The target is a cytochrome c domain-containing protein from Alphaproteobacteria. Its binding site combines loops rich in proline, glycine and hydrophobic residues with helices that contribute histidines and arginines.

Target sequence: MPEAFDVAQGEDLYIENCAACHGANLEGQPDWRSPGPNGVLPAPPHDETGHTWHHRDGVLFDYTKLGGDATLALQGVVFQSGMPGFGDQLSDAEIWNIIAYIKSTWPERQRAVQAERSAAQRQREGN

Our starting point is a 77-residue minibinder: NRPEIMKKSFKEIKKILKKNPKLAKLLEATLERFAKDPDFTANDFLDTMTEALSKVSGISDENLREGLIYRFVIFMQ

The two are predicted to dock like this:
């Protein structure tokens, strides 16, 4: 994640691109833990009730840029995801601003856990 | 049909976990290990949980992995 970002732009971009599926209040879809049509899962929350804060910055970025299918494939998992990639519509900086906005909504504990996991990933890649 | 196999296996896994709280705790701990430890892979999660579940079910390892993929994706999203 870059050192500088624009949370206000991130909020606008979230509303324009993400909120239709993930909710204007980051609440996700009803019954998001249950399979939907054709085995596709509903959009999960991005607030502290979901799993977004469990994951390193790189995972959040890959999901947003590449979409679910491609990101899961990087993990060695073949799965048809309902999450599209936004890399053709949004710049890397804009994607990071969306992520920064999402993080800004989390309680301190979730932000701290996620930051620690992202720092561990950077240290392994930097070494 | 892969989606139907995944849904059926996922439902059976949920039944097993409901009856086996120790396995449910193992699943949650193993997902957290994936999230915390960059060297612990998605395949490590799948292998660990398939082995544990196969001991208490008649479900094939292949079908267990399919249902566990659903659970993994729920965590990843």
């Amino acid at each position: 994640m870059p050192e500088a970002f624009d949370v206000a732009q991130g909020e606008d971009l979230y509303i324009e691109n993400c909120a239709a599926c993930h909710g204007a209040n980051l609440e996700g879809q009803p019954d998001w833990r249950s399979p939907g049509p054709n085995g596709v899962l509903p959009a999960p929350p991005h607030d502290e009730t979901g799993h977004t804060w469990h994951h390193r910055d790189g995972v959040l970025f890959d999901y947003t840029k590449l979409g679910g299918d491609a990101t899961l494939a990087l993990q060695g998992v073949v799965f048809q995801s309902g999450m599209p990639g936004f890399g053709d519509q949004l710049s890397d900086a804009e994607i990071w601003n969306i992520i920064a906005y999402i993080k800004s909504t989390w309680p301190e504990r979730q932000r701290a856990v996620q930051a620690e996991r992202s720092a561990a990933q950077r240290q392994r890649e930097g070494n | 049909n892969r989606p139907e196999i995944m849904k059926k296996s996922f439902k059976e896994i949920k039944k097993i976990l409901k009856k086996n709280p120790k396995l449910a705790k193992l699943l949650e701990a193993t997902l957290e290990r994936f999230a915390k430890d960059p060297d612990f892979t998605a395949n490590d999660f799948l292998d660990t949980m398939t082995e544990a579940l196969s001991k208490v079910s008649g479900i094939s390892d292949e079908n267990l992995r399919e249902g566990l993929i659903y659970r993994f994706v729920i965590f990843m999203q």

The binder's fourth helix lies against the target's L41, L72, V77 and F79, while its second helix and the following loop face the target's H54, R56, R117 and R124. All structures and binding effects here are computed predictions, and none has been measured. Each mutant is built on the best design so far, the current lead, and compared with it.

Quick sanity check on D39->E: is it a predicted gain, loss, or wash? A wash. This binder loop residue forms a salt bridge with the target's R124, and glutamate keeps it despite being a carbon longer. The starting design remains the current lead.

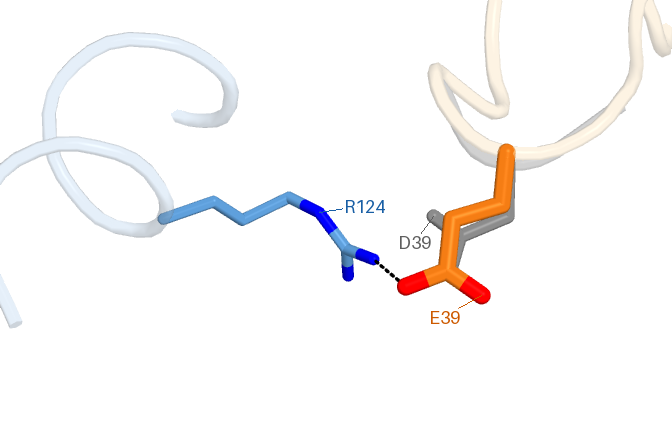
D39->E beside the target's R124, with the old side chain in gray, the new one in orange and target residues in blue. Only one of the repeated predictions is pictured each time, with dashes for its possible hydrogen bonds; only those that persist from model to model count as bonds in the text.

True or false: with P38->L, the binder is predicted to bind less well than the current lead? False; it is expected to bind better. The loop proline rests against the target's R56 and R124, and leucine reaches Q121 as well. These polar side chains have hydrocarbon stems, which a longer hydrophobic residue probably covers better. L38 is carried forward.

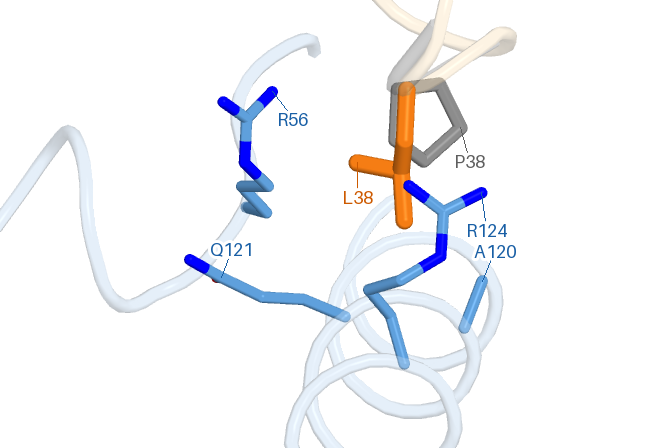
P38->L with the target's R56, A120, Q121 and R124.

What's the modelled effect of K36->A/E51->K on binding? Positive. In the binder's second helix, K36 lies against the target's R117, which alanine only grazes. Position 51, in the third helix, makes no lasting contact either way. Removing a positive charge beside an arginine is a plausible explanation, but neither mutation is tested alone. Both join the current lead.

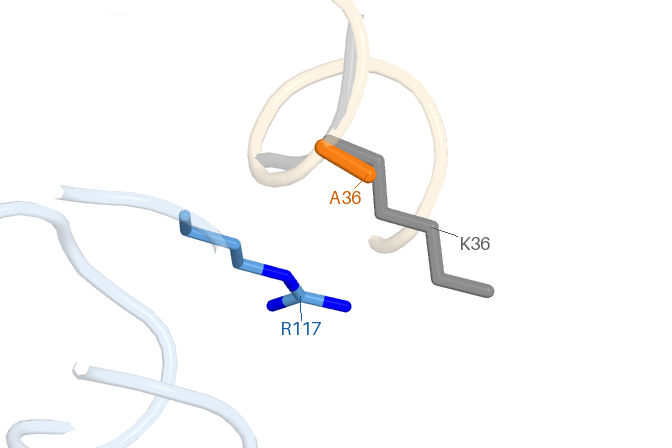
K36->A next to the target's R117.

What's our best estimate: does D39->S strengthen, weaken or preserve binding? It weakens it, by this estimate. Serine is short and neutral, so the salt bridge to the target's R124 dwindles to a faint touch. Since glutamate is tolerated, the negative charge seems to be what matters. D39 stays.

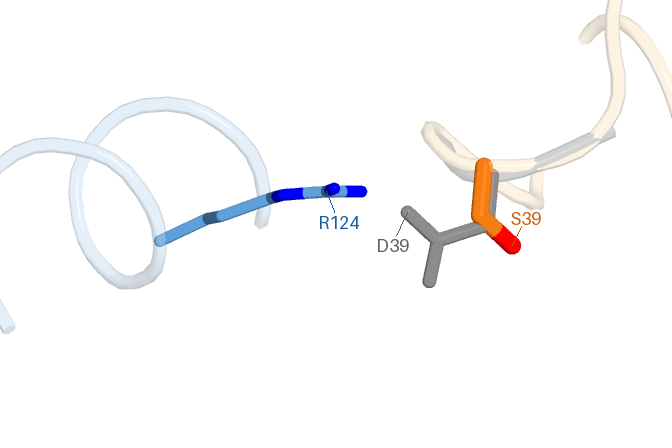
D39->S and the target's R124.

In what direction, if any, does A42->L move predicted binding? Downward. The alanine, in the binder's third helix, sits against the target's Q75, whereas leucine only brushes Q75 and V77. The binder's F72 picks up Q75, but the larger residue at 42 apparently fits less well. We keep alanine.

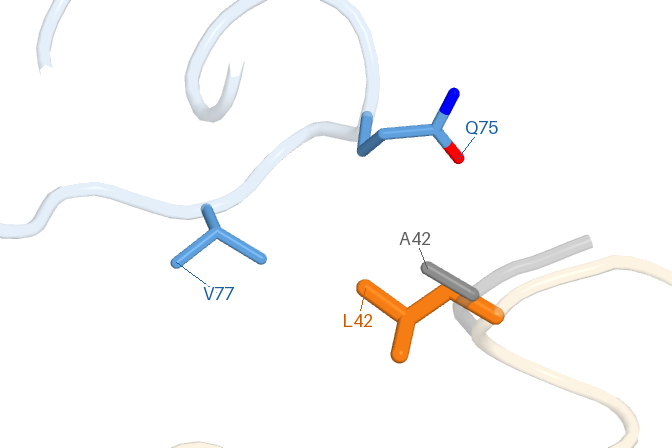
A42->L near the target's Q75 and V77.

Is the computed effect of A35->Q on affinity positive, negative, or null? Strongly negative. This second-helix alanine lightly touches the target's H54 and R117. Glutamine also skims H55 and R56 without settling against any of them, and the binder's E32 loses its hydrogen bond to the target's H54. The gap may be too tight for a long side chain, and A35 is retained.

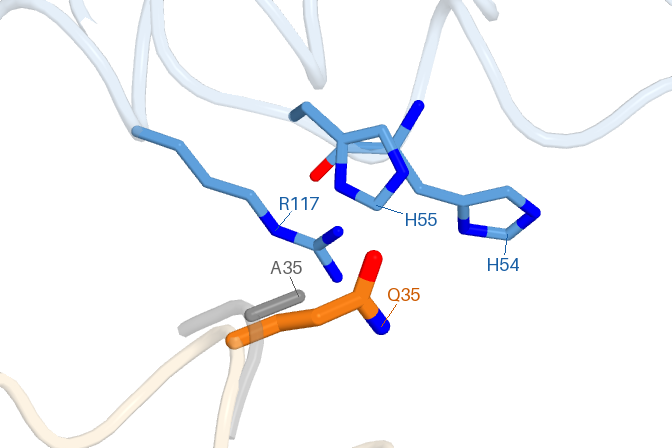
A35->Q among the target's H54, H55 and R117.

Time for a check on Q77->L: gain, loss, or wash? A large predicted loss. The binder's C-terminal glutamine nestles against the target's L41, P44 and Y63 and hydrogen-bonds to the backbone of P42. Leucine keeps the packing, but its side chain cannot make hydrogen bonds, and the link to P42 disappears. That likely explains the drop, so Q77 stays.

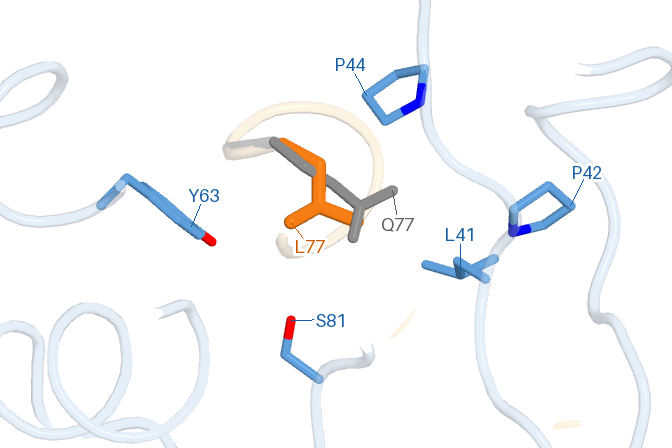
Q77->L with the target's L41, P42, P44, Y63 and S81.

True or false: L38->G leaves the binder with weaker predicted binding than the current lead? True. Leucine covers the target's R56, Q121 and R124, while glycine hardly reaches the arginines. The binder's D39 also loses its salt bridge, though its A35 gains a backbone hydrogen bond to the target's R56. Leucine beats proline and glycine alike, suggesting that this spot rewards hydrophobic bulk, and it remains.

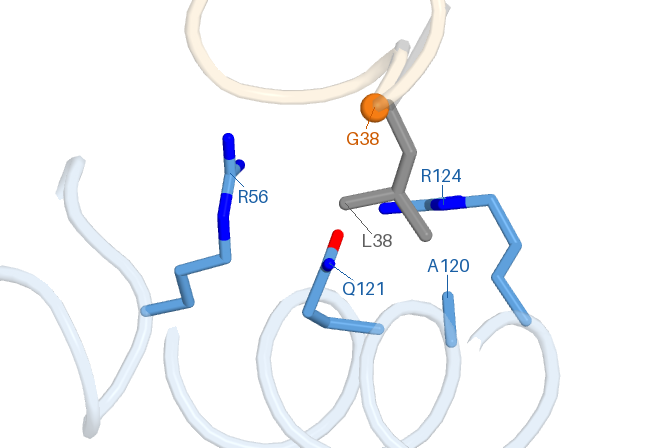
L38->G facing the target's R56, A120, Q121 and R124.

What is R2->K/F34->K expected to do for binding? Harm. In the binder's first helix, R2 hydrogen-bonds to the backbone of the target's V78, a bond lysine loses. In the second, F34 leans on the target's Q75; lysine hydrogen-bonds to it but brings positive charge near R56. The binder's M76 also slips off the target's Y63 and L72. Either mutation could be responsible, and neither is kept.

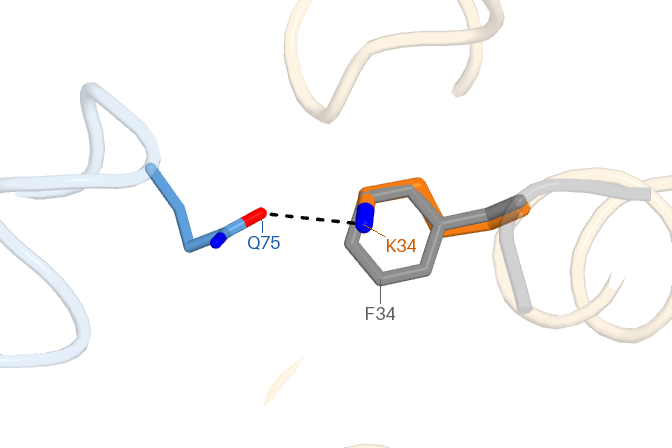
F34->K beside the target's Q75.

By our best estimate, does M76->H strengthen, weaken or preserve binding? It is predicted to preserve it. Near the end of the binder's fourth helix, methionine lies against the target's Y63 and L72. Histidine keeps both, reaches V59 and hydrogen-bonds to Y63, while the binder's A42 loses contact with the target's Q75. The new bond may only repay the cost of burying a polar ring. M76 stays.

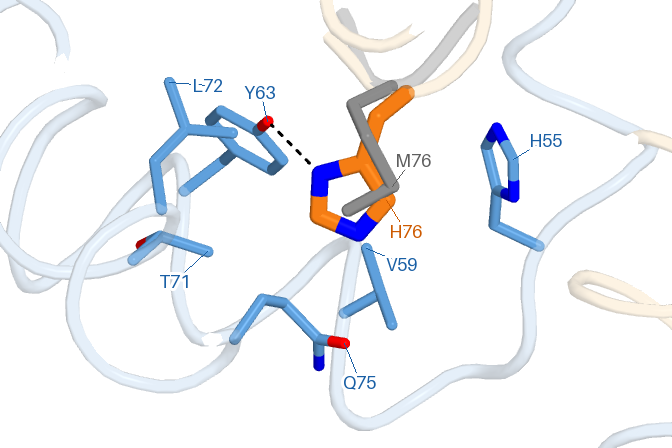
M76->H amid the target's H55, V59, Y63, T71, L72 and Q75.

Which way, if any, does L46->F shift modelled binding? Upward. Leucine in the binder's third helix has no stable contact with the target, but phenylalanine reaches its V77. The binder's I69, Y70 and F72 also gain contacts with the target's F79, L41 and L72, respectively. The ring appears to extend the hydrophobic interface, and F46 enters the current lead.

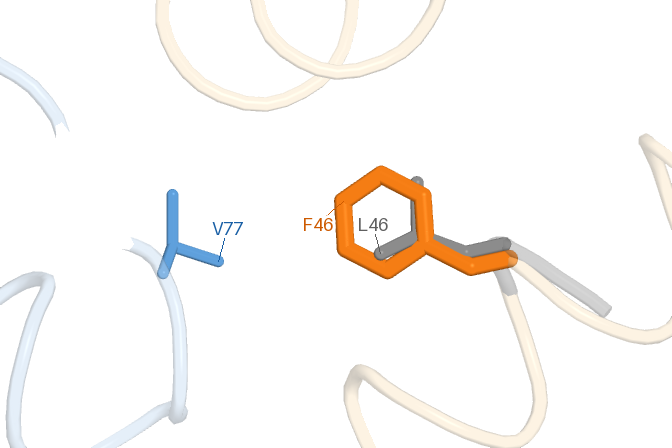
L46->F and the target's V77.

With F46 in place, is the predicted effect of D39->S on affinity positive, negative, or null? Negative. The salt bridge to the target's R124 goes again. This time the backbone of the binder's L38 hydrogen-bonds to that arginine, which seems a poor substitute for an opposite charge. We hold on to D39.

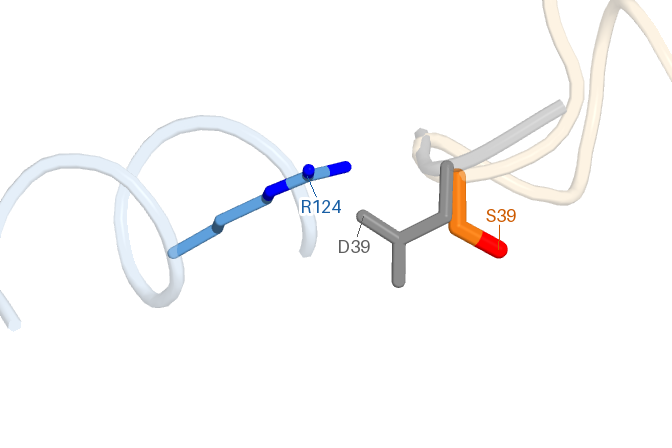
D39->S alongside the target's R124.

Quick check on F75->A: a computed gain, loss, or wash? A loss. This fourth-helix ring sits among the target's H51, H54 and H55. Alanine keeps the backbone hydrogen bond to H55 but gives up the packing, and the binder's E32 loses its bond to H54. The histidine cluster seems to need a large side chain against it, so F75 remains.

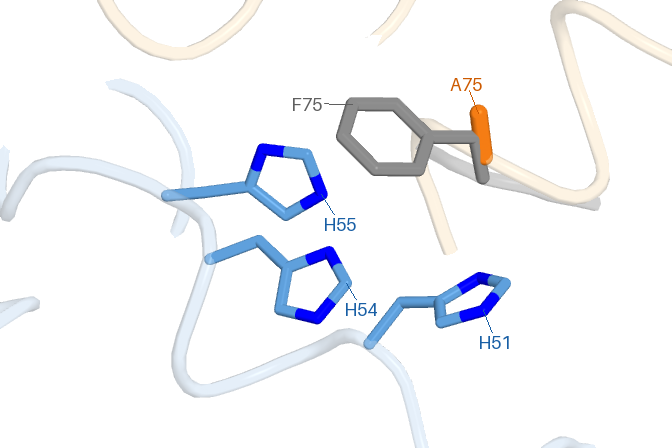
F75->A by the target's H51, H54 and H55.

True or false: P3->Q/L27->Q is expected to bind less well than the current lead? False; the prediction is about the same. In the binder's first helix, P3 only skims the target's N38 and G39, whereas glutamine hydrogen-bonds to the N38 backbone and rests on G39. Position 27, in the second helix, stays clear of the target. The new contacts bring the pair no net benefit, and neither mutation is adopted.

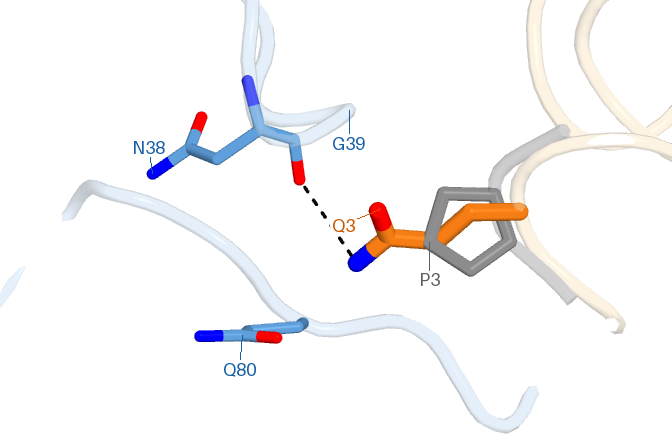
P3->Q near the target's N38, G39 and Q80.

What's the predicted effect of K22->S? Neutral. Neither side chain engages the target from this spot in the binder's second helix. The binder's I74 gains a contact with the target's W32, to no evident effect. The current lead is unchanged.

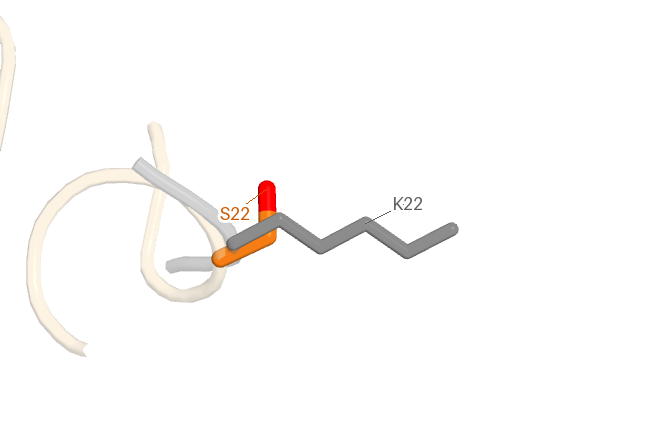
K22->S, with no target residue close enough to be drawn.

Would we estimate that A35->T strengthens, weakens or preserves binding? It weakens it, by this estimate. Where alanine only grazes the target's H54, H55 and R117, threonine presses against R117 and hydrogen-bonds to it. But the bond from the binder's E32 to H54 breaks, as it does with glutamine, and the binder's L38 leaves the target's Q121. Both larger residues appear to disturb their neighbors, so alanine stays.

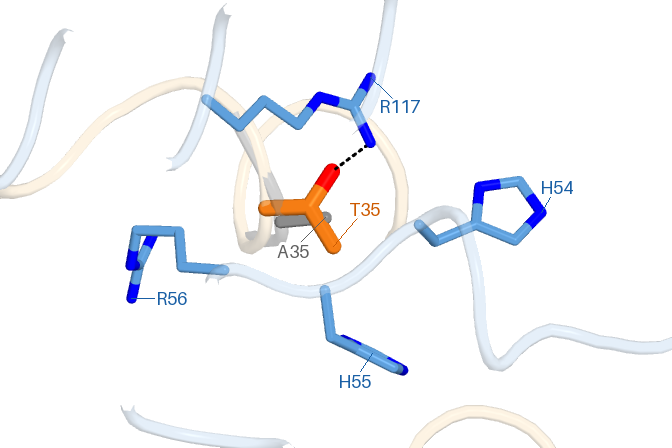
A35->T with the target's H54, H55, R56 and R117.

In what direction, if any, is R2->W/Y70->I predicted to move binding? Downward. Tryptophan gives up arginine's bond to the target's V78, spreads over P35, G39, V40, L41 and F79, and hydrogen-bonds to the G39 and Q80 backbones. The binder's Y70, in the fourth helix, covers much of that patch and bonds to G39, whereas isoleucine scarcely reaches it. Tryptophan may be an incomplete stand-in for tyrosine, though the two mutations cannot be separated. Both are dropped.

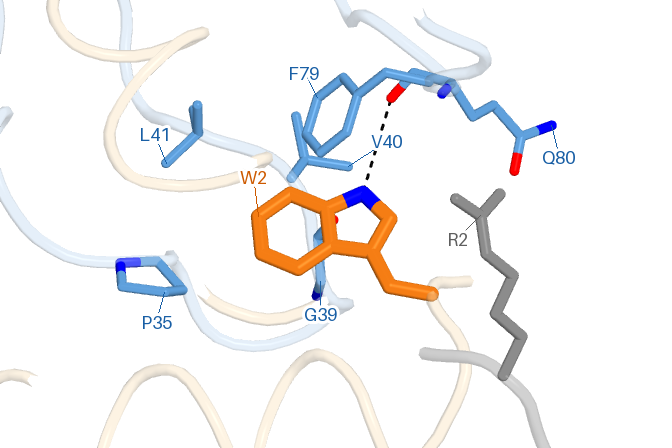
R2->W with the target's P35, G39, V40, L41, F79 and Q80, the old binder laid onto the new pose.

Is the modelled effect of R71->F on affinity positive, negative, or null? Positive. This arginine in the binder's fourth helix just brushes the target's H51, and phenylalanine has no consistent target contact, so the contacts don't explain the gain. Perhaps it steadies the helix bundle, or removing a positive charge helps. F71 is carried forward.

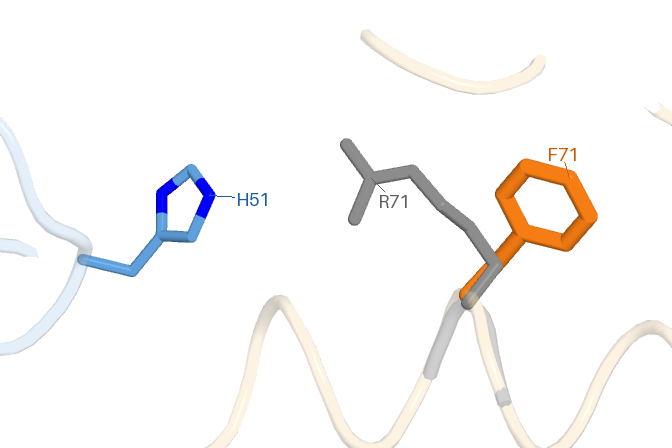
R71->F and the target's H51.

A check on A42->L, now alongside F46 and F71: gain, loss, or wash? A predicted loss. Here leucine makes firmer contact with the target's Q75 than alanine does, but the binder's F34, F46 and F72 lose their contacts with the target's Q75, V77 and L72, respectively. Crowding would account for both leucine results. A42 stays.

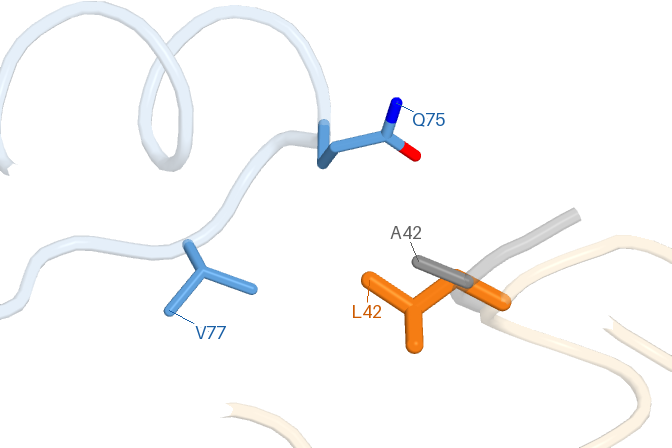
A42->L beside the target's Q75 and V77.

The best design overall carries K36->A/P38->L/L46->F/E51->K/R71->F. It is predicted to bind far better than the start, with a confidently modelled interface.

Final sequence: NRPEIMKKSFKEIKKILKKNPKLAKLLEATLERFAADLDFTANDFFDTMTKALSKVSGISDENLREGLIYFFVIFMQ

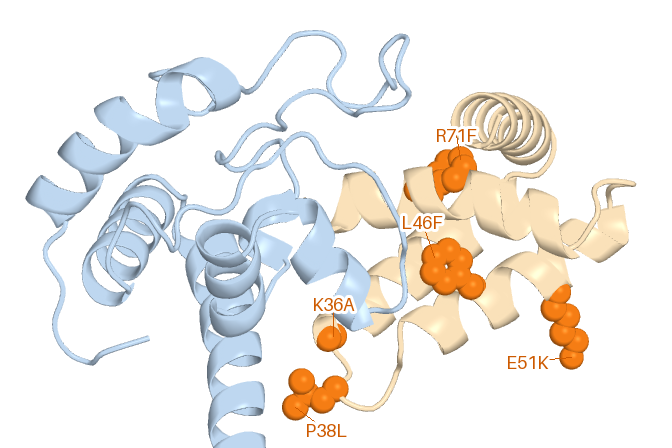
The final complex, with the target in pale blue, the binder in pale orange and side chains that differ from the start as orange spheres.

So what does this target want? The predictions favor a hydrophobic core centered on the binder's fourth helix. Its I69, Y70, F72, V73 and I74 cover the target's L41, L72, V77 and F79, helped by an aromatic ring at 46. The models also prefer phenylalanine to alanine at 75, against the histidines, and to arginine at 71, for unclear reasons. Position 76 takes methionine or histidine.

Around that core, they favor glutamine at binder position 77 for its bond to the target's P42 backbone, leucine at 38 across the arginine stems, and an acid at 39 for the target's R124. The binder's R2, F34 and Y70 seem worth keeping, and alanine at 36 with lysine at 51 worth having, though all are tested only in pairs.

The predictions argue against enlarging the binder's alanines at 35 and 42, and hint that positive charge near the target's R56 and R117 is best avoided. A new hydrogen bond alone is no sign of progress, especially if it costs an existing one, such as that between the binder's E32 and the target's H54.